Q: What is the target, and how does the starting design meet it? These are the sequences.

Target: MVKVHVFYDPMCGWCYGATPLMEMIENHAHFDLCLHPGGMVSYRSVKPDFRQHILHSDKHISERTDAKFGESYLSKVASNKEFILDSFLPTRAILLAESLGISSLKSLKEIQRAHYFDGSDITQPAILAKVMQNLGGNLVEWHQALANQEQPEIAKIKASKQLMKALNVTSYPTFVAESDGQYISLQHSDYYGNPALWLQHLEHKLLNGTS

Starting binder: MADRSDFTEEELDVIEEALLLFMNYVQDLRNARPDRGNRELRRRIREVRRILEKLRSISPSFEPYYRRFSRHLRRLA

This is the structural model for those sequences.
């Protein structure tokens, strides 16, 4: 098994565009996908000037990847309505789902769909609880865990930042393979929209040891 | 903290967070416009690299961050 580390954030649009590449790794018999959350954005309301940058970036992501940005989301970003980003509560949800045996990638994808396609405010514990219920579990228990539980995301994000420092990681998403104590940077951005070629590249680069 | 001119660990953490946000912004702009015509982006990268040099000169503890981020910024310019 070759570990493939992915440094990501739930509020990162290019990470949303990269999930098909992560999926090819998770579904492969010889790769072990390891997700590391970055805590990129503390809870904040997005100012109108920055929304134009988000809309511009989202357009380019949709042109280079298979990511779909829903009408409700795009209308919210373009409007004068409050638009809030937060990396921490979604990370908490992912960690809680993992403790229940739910794939972290499946959790990330469900949260990203709610945020980028449905336009849901996943920074609200009650709304995020409904999103997580789609993956299993009880709504009341999800809401209680997200609203009033200890914050396991703090230690996880700290550990992720420490690993990013050790590996000289400077952006999201970043893919790094680990094999035989060696770390190998992967150029995932060359493969956006091409997950089959991505997987073929990974197999050649990481599993070539039989010749 | 024996050296008042050096950053604390907490201060370095905040600086790192700001640099990571800037790097994601730069990556986003490069992914959107991969051509060589982005003169404003290159100017901003040069300005931030100059700031990194200044931070390096006043803080020995900043050296690992300087190497990590300056190298990547240089490749983007």
């Amino acid at each position: 098994m070759v570990k493939v580390h992915v440094f990501y954030d739930p509020m990162c649009g290019w990470c949303y565009g990269a999930t098909p590449l992560m999926e090819m790794i998770e579904n492969h018999a010889h790769f072990d996908l390891c997700l590391h959350p970055g805590g990129m954005v503390s809870y904040r309301s997005v100012k109108p000037d920055f929304r134009q940058h988000i809309l511009h970036s989202d357009k380019h992501i949709s042109e280079r990847t298979d990511a779909k940005f829903g009408e409700s989301y795009l209308s919210k970003v373009a409007s004068n309505k409050e638009f809030i980003l937060d990396s921490f509560l979604p990370t908490r949800a992912i960690l809680l789902a993992e403790s229940l045996g739910i794939s972290s990638l499946k959790s990330l994808k469900e949260i990203q769909r709610a945020h980028y396609f449905d336009g849901s405010d996943i920074t609200q514990p009650a709304i995020l609880a409904k999103v997580m219920q789609n993956l299993g579990g009880n709504l009341v228990e999800w809401h209680q865990a997200l609203a009033n539980q200890e914050q396991p995301e703090i230690a996880k994000i700290k550990a992720s930042k420490q690993l990013m420092k050790a590996l000289n990681v400077t952006s999201y998403p970043t893919f790094v393979a680990e094999s035989d104590g060696q770390y190998i940077s992967l150029q995932h951005s060359d493969y956006y929209g091409n997950p089959a070629l991505w997987l073929q590249h990974l197999e050649h680069k990481l599993l070539n040891g039989t010749s | 903290m024996a050296d008042r001119s050096d950053f604390t660990e907490e201060e370095l953490d905040v600086i790192e967070e700001a640099l990571l946000l800037f790097m994601n912004y730069v990556q986003d702009l490069r992914n959107a416009r991969p051509d060589r015509g982005n003169r404003e982006l290159r100017r901003r990268i040069r300005e931030v690299r100059r700031i990194l040099e200044k931070l390096r000169s006043i803080s020995p503890s900043f050296e690992p961050y300087y190497r990590r981020f300056s190298r990547h910024l240089r490749r983007l310019a």

A: The target is a DsbA family protein from an unclassified Vibrio, possibly a single domain of it, and the design is a 77-residue minibinder. The site includes the target's loop from N168 to Y172, the nearby helical residues K161, M164 and K165, and M40, W14, S57, H60 and R64. The binder meets it with its first and third helices. Every structure and every effect on binding here comes from a model's prediction, and none is measured.

Q: Each step mutates the parent sequence, the best design so far. What does E16K/Y65Q do to the starting binder?

A: It ranks worse. The binder's E16, on the first helix, only grazes the target's K161 and K165, while Y65, on the third, lies against K165 and hydrogen bonds to it. The variant has no reliable placement. A positive charge near lysines and the loss of the aromatic ring could both hurt, but this step cannot separate them.

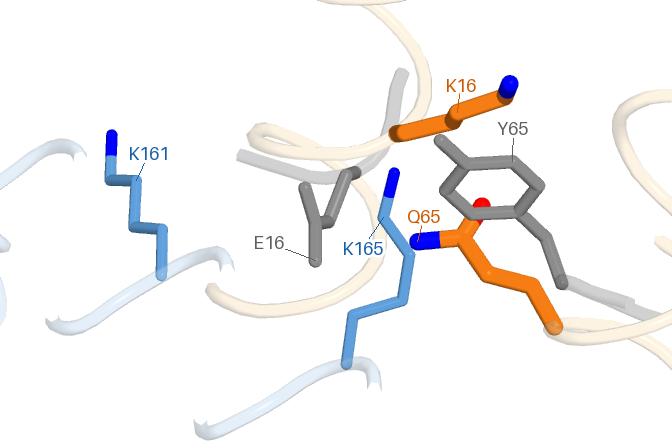
E16K/Y65Q is overlaid on the parent's pose near K161 and K165, with old side chains gray, new ones orange and target residues blue. Throughout, dashed lines are the polar contacts of just the one model drawn; a bond that most other predictions lack is treated as absent in the text.

Q: What about L20T, on the first helix?

A: By the model, it is less likely to bind. L20 rests against the target's M164 and T170, and with threonine the binder is no longer docked with confidence. A shorter, more polar side chain probably covers this nonpolar surface less well.

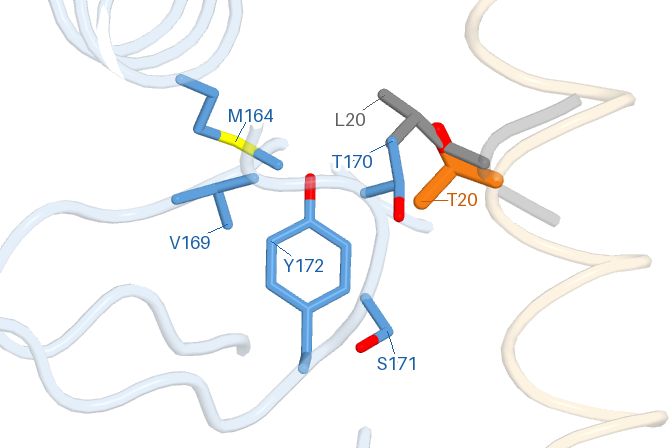
L20T is shown with the target's M164, T170 and Y172.

Q: And Y65E?

A: That ranks worse, with no dependable pose. Glutamate could in principle pair with the target's K165, but tyrosine offers both a hydrogen bond and a ring to lie along the lysine's carbon chain. Opposite charge alone seems a poor substitute.

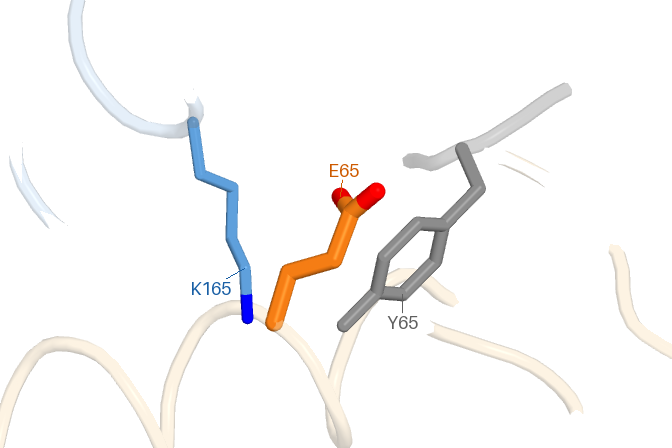
Y65E is overlaid on the parent's pose beside the target's K165.

Q: How does N24D/A32G, both on the first helix, fare?

A: The pair is less likely to bind, by the model, and its position is uncertain. N24 touches the target's Y172 and hydrogen bonds to its backbone, while A32 touches H60. Aspartate lacks the amide's hydrogen bond donor, and glycine removes a methyl group and tends to loosen helices. Either could matter.

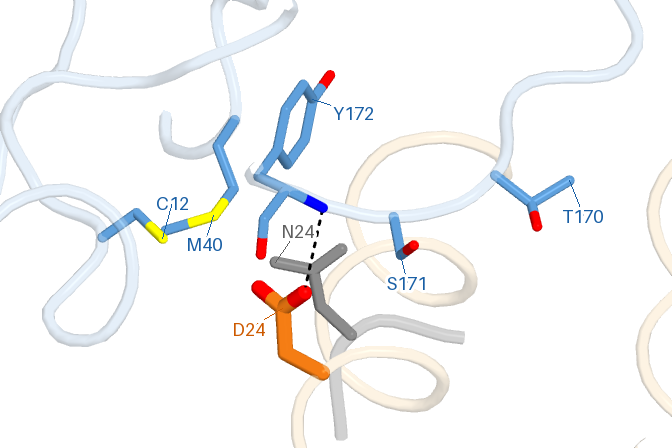
N24D is shown with the target's M40, S171 and Y172.

Q: What happens with H72Y, on the third helix?

A: The ranking is essentially unchanged. H72 touches the target's T170 and hydrogen bonds to it. Tyrosine still touches T170, reaches S171 as well, and moves the hydrogen bond there. The exchange looks even, and the starting binder remains the parent.

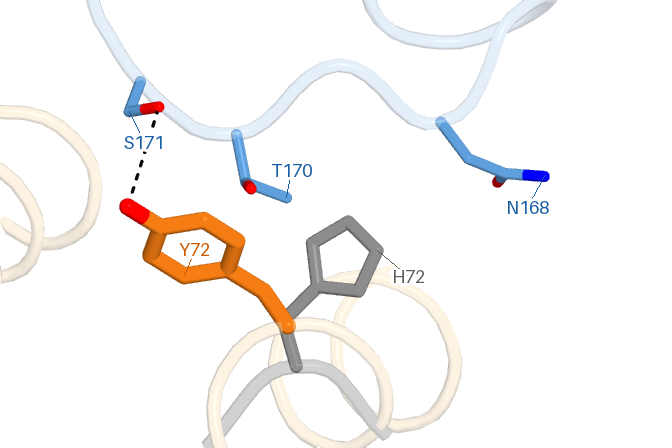
H72Y is shown with the target's N168, T170 and S171.

Q: And F69K, on the same helix?

A: It ranks worse. The binder's F69 sits against the target's T170, and the lysine variant has no trustworthy pose. A flexible, charged chain is probably a poor replacement for a nonpolar ring there.

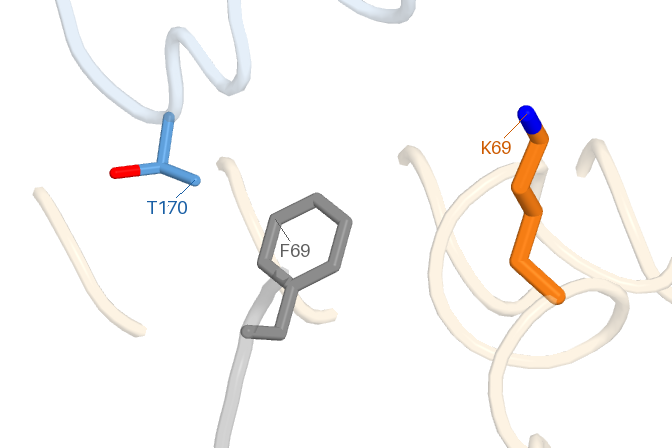
F69K is overlaid on the parent's pose beside the target's T170.

Q: What does L20I/N31L do on the first helix?

A: The model finds it more likely to bind, and it becomes the parent sequence. I20 keeps the target's T170 and trades M164 for Y172. L31, like the asparagine, lies against W14 and hydrogen bonds to R64 through its own backbone. Elsewhere, the binder's N24 stops leaning on Y172, and H72 loses its hydrogen bond to T170. Leucine may suit the tryptophan ring better, but neither mutation can be credited alone.

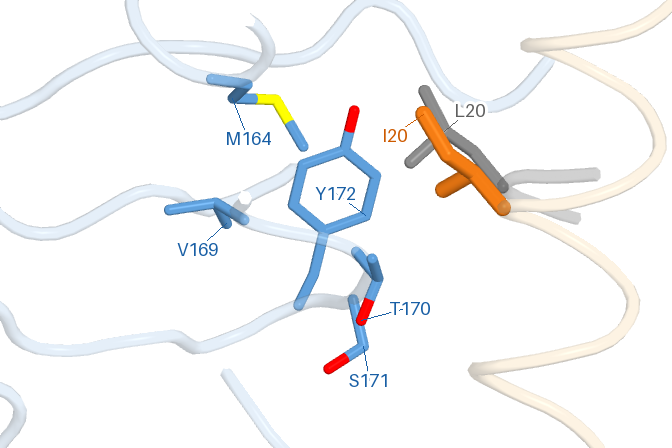
L20I is shown with the target's M164, T170 and Y172.

Q: On that parent, how does L31V/R68H/F69L do?

A: It ranks far worse and cannot be placed reliably. L31 contacts the target's W14, and F69 contacts T170. R68, on the third helix, runs along K165, N168 and T170 and hydrogen bonds to the backbone of V169. Each replacement has less reach, which may loosen both helices, though the blame cannot be divided.

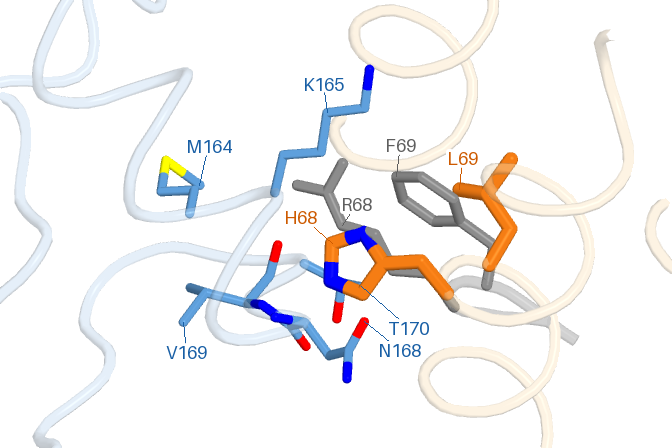
R68H and F69L are overlaid on the parent's pose near the target's K165, N168, V169 and T170.

Q: What does Y65E do in this background?

A: By the model, it is far less likely to bind. Y65 still lies along the target's K165 and hydrogen bonds to it, and glutamate again leaves the pose uncertain. Seeing this in both backgrounds strengthens the inference that the ring matters.

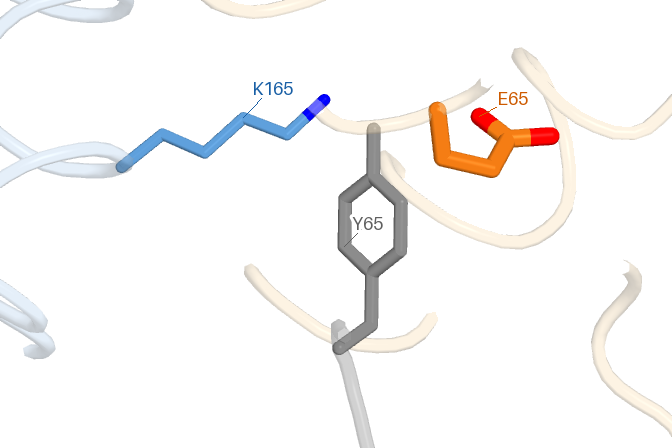
Y65E is overlaid on the parent's pose next to the target's K165.

Q: What about D28W, on the first helix?

A: This one ranks worse. D28 nestles against the target's W14 and S57 and hydrogen bonds to both. Tryptophan still touches W14 but makes neither bond, so added bulk apparently does not make up for a short polar group.

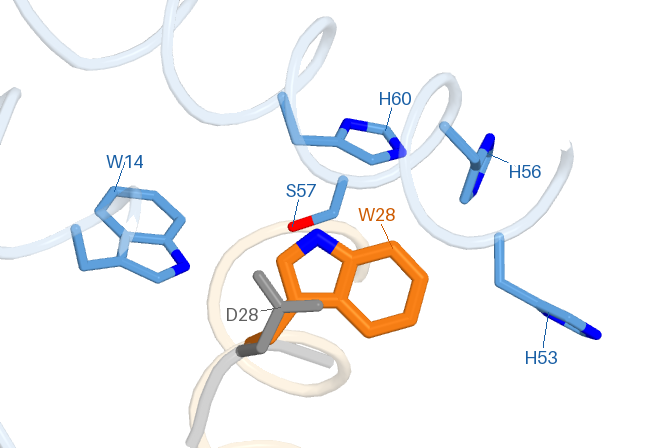
D28W is shown with the target's W14, S57 and H60.

Q: And N24D by itself?

A: It ranks far worse, without a credible pose. In this parent, N24 touches the target's S171 and hydrogen bonds to the backbone of Y172. Aspartate has nearly the same shape, which points to its charge or its inability to donate a hydrogen bond. It may also account for the earlier N24D/A32G result.

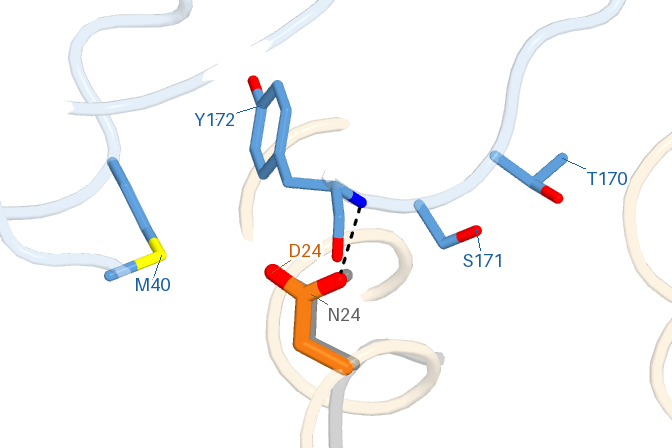
N24D is shown beside the target's T170, S171 and Y172.

Q: How does F69T fare?

A: The variant is far less likely to bind, by the model. With threonine in place of the ring that meets the target's T170, no clear pose emerges. The small side chain probably leaves a gap.

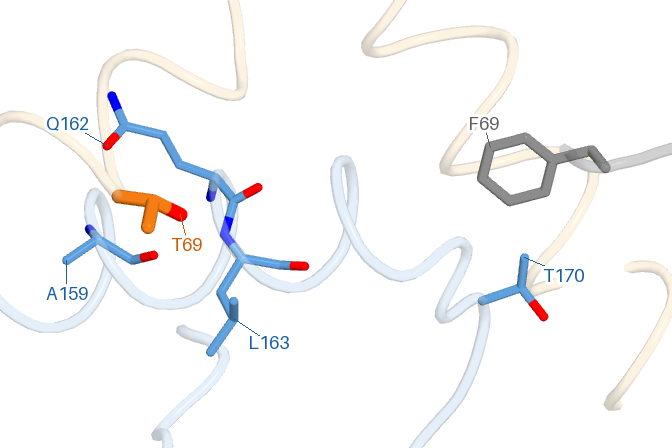
F69T is overlaid on the parent's pose, with the target's Q162, L163 and T170 drawn.

Q: And F69Y?

A: It too ranks far worse, and the docking becomes uncertain. Tyrosine keeps the ring and adds only a hydroxyl, so the contact with the target's T170 does not by itself explain the result. Taken with lysine and threonine, it suggests a snug position that tolerates little polarity.

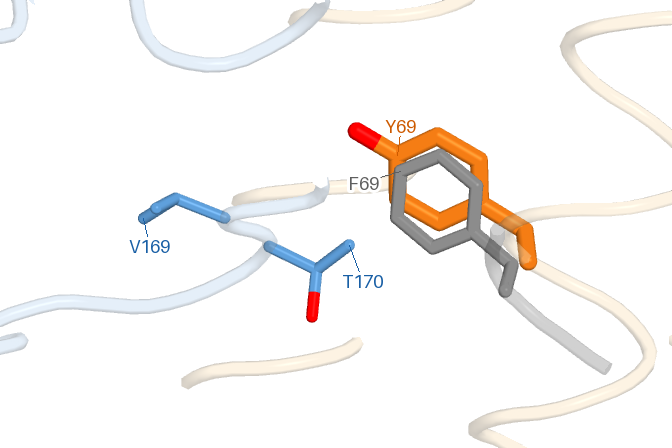
F69Y is shown with the target's V169 and T170.

Q: What does H72E do?

A: It ranks better and is carried forward. In this parent, H72 touches the target's T170 and hydrogen bonds to the backbone of N168. Glutamate keeps only the T170 contact, so the contacts do not explain the gain. A negative charge might suit the lysine-bearing region nearby, but no salt bridge from E72 appears.

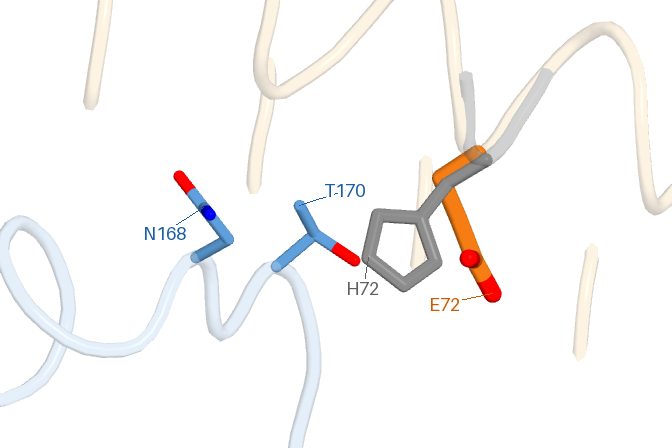
H72E is shown with the target's N168 and T170.

Q: With E72 in place, what about M23E, on the first helix?

A: The model makes it far less likely to bind and gives it no settled pose. M23 lies against the target's T170, as I20 and F69 do. Glutamate probably brings a charge into a nonpolar cluster, where shedding its water is costly.

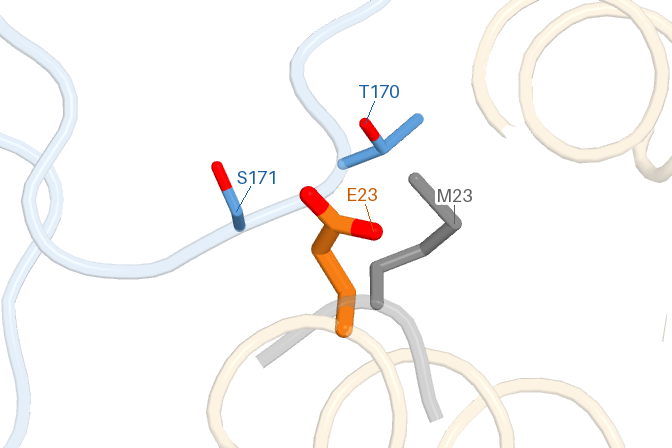
M23E is shown with the target's T170 and S171.

Q: How does D28S/R43A/A77L do?

A: It ranks better, and all three mutations enter the parent sequence. S28 keeps the aspartate's hydrogen bonds to the target's W14 and S57, and now leans on W14 rather than S57. Position 43, on the second helix, and position 77, at the binder's end, have no lasting target contact before or after. The binder's D13 also gains a salt bridge to K165, and E16 comes to rest against that lysine. Serine appears sufficient for the hydrogen bonds, but the source of the gain is unresolved.

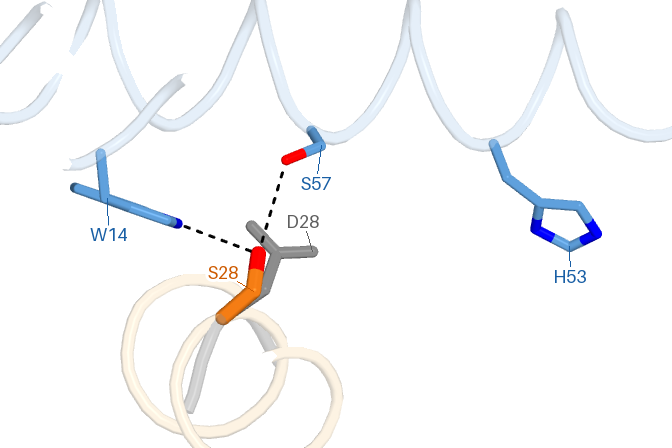
D28S is shown with the target's W14, H53 and S57.

Q: What comes of M23F/L31N/F69Y?

A: The combination ranks far worse, with no reliable placement. The binder's M23 and F69 both meet the target's T170, while L31 meets W14 and R64. F69Y was already very costly alone and could be enough here, so this says little about phenylalanine at 23 or the return to asparagine at 31.

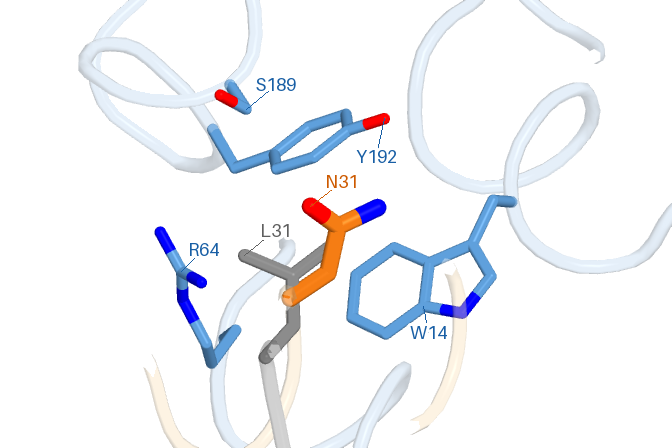
L31N is shown with the target's W14, R64, S189 and Y192.

Q: And N24T?

A: It is more likely to bind, by the model, and is kept. T24 preserves the hydrogen bond to the backbone of the target's Y172 while giving up the S171 contact. The binder's I20 regains M164, although D13 and E16 lose their contacts with K165 and S28 stops leaning on W14. Like asparagine and unlike aspartate, threonine is neutral and can donate a hydrogen bond, and its compact shape may let the helix sit better.

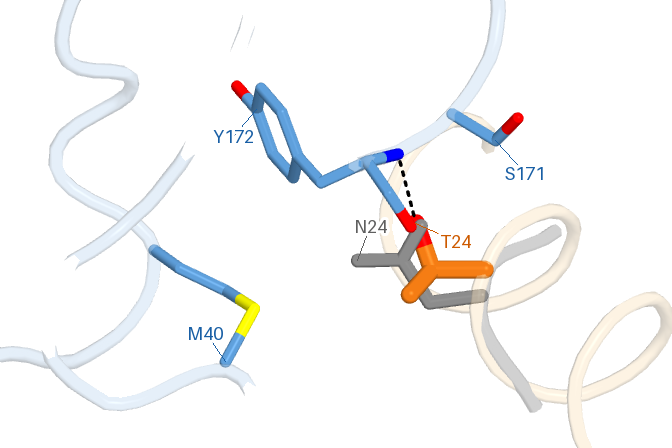
N24T is shown with the target's M40, S171 and Y172.

Q: Which design comes out best overall?

A: The one carrying L20I/N24T/D28S/N31L/R43A/H72E/A77L. It ranks far better than the start, and its predicted interface is confident.

Final binder: MADRSDFTEEELDVIEEALILFMTYVQSLRLARPDRGNRELRARIREVRRILEKLRSISPSFEPYYRRFSRELRRLL

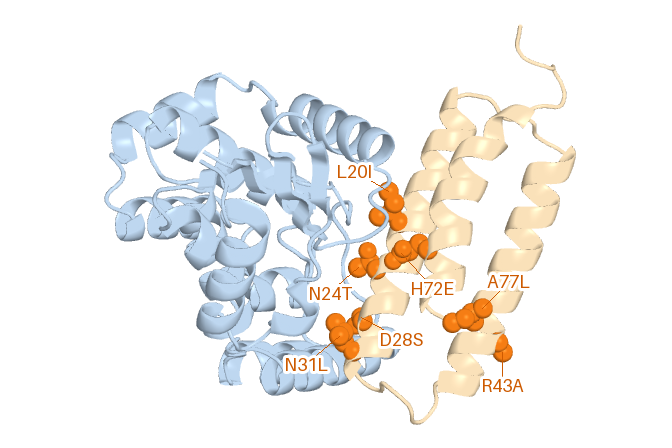
The final complex shows the target in pale blue, the binder in pale orange, and side chains that differ from the start as orange spheres.

Q: What does this target want from a binder?

A: The predictions favor nonpolar cover around the target's T170, supplied by the binder's I20, M23 and F69, with I20 also reaching M164 and Y172. They favor small, neutral hydrogen bonding groups beside that cluster: T24 for the backbone of Y172, and S28 for W14 and S57. On the third helix, they favor tyrosine at 65 against K165, while R68 bonds to the backbone of V169. The binder's L31 meets W14, S189 and R64, L21 meets M40, and A32 meets H60, though none of these positions, nor 68, was changed alone. Position 72 is more tolerant, with glutamate preferred for unclear reasons.

The predictions disfavor threonine at 20, a negative charge at 23, 24 or 65, a bulky ring at 28, and every replacement tried for F69, even tyrosine.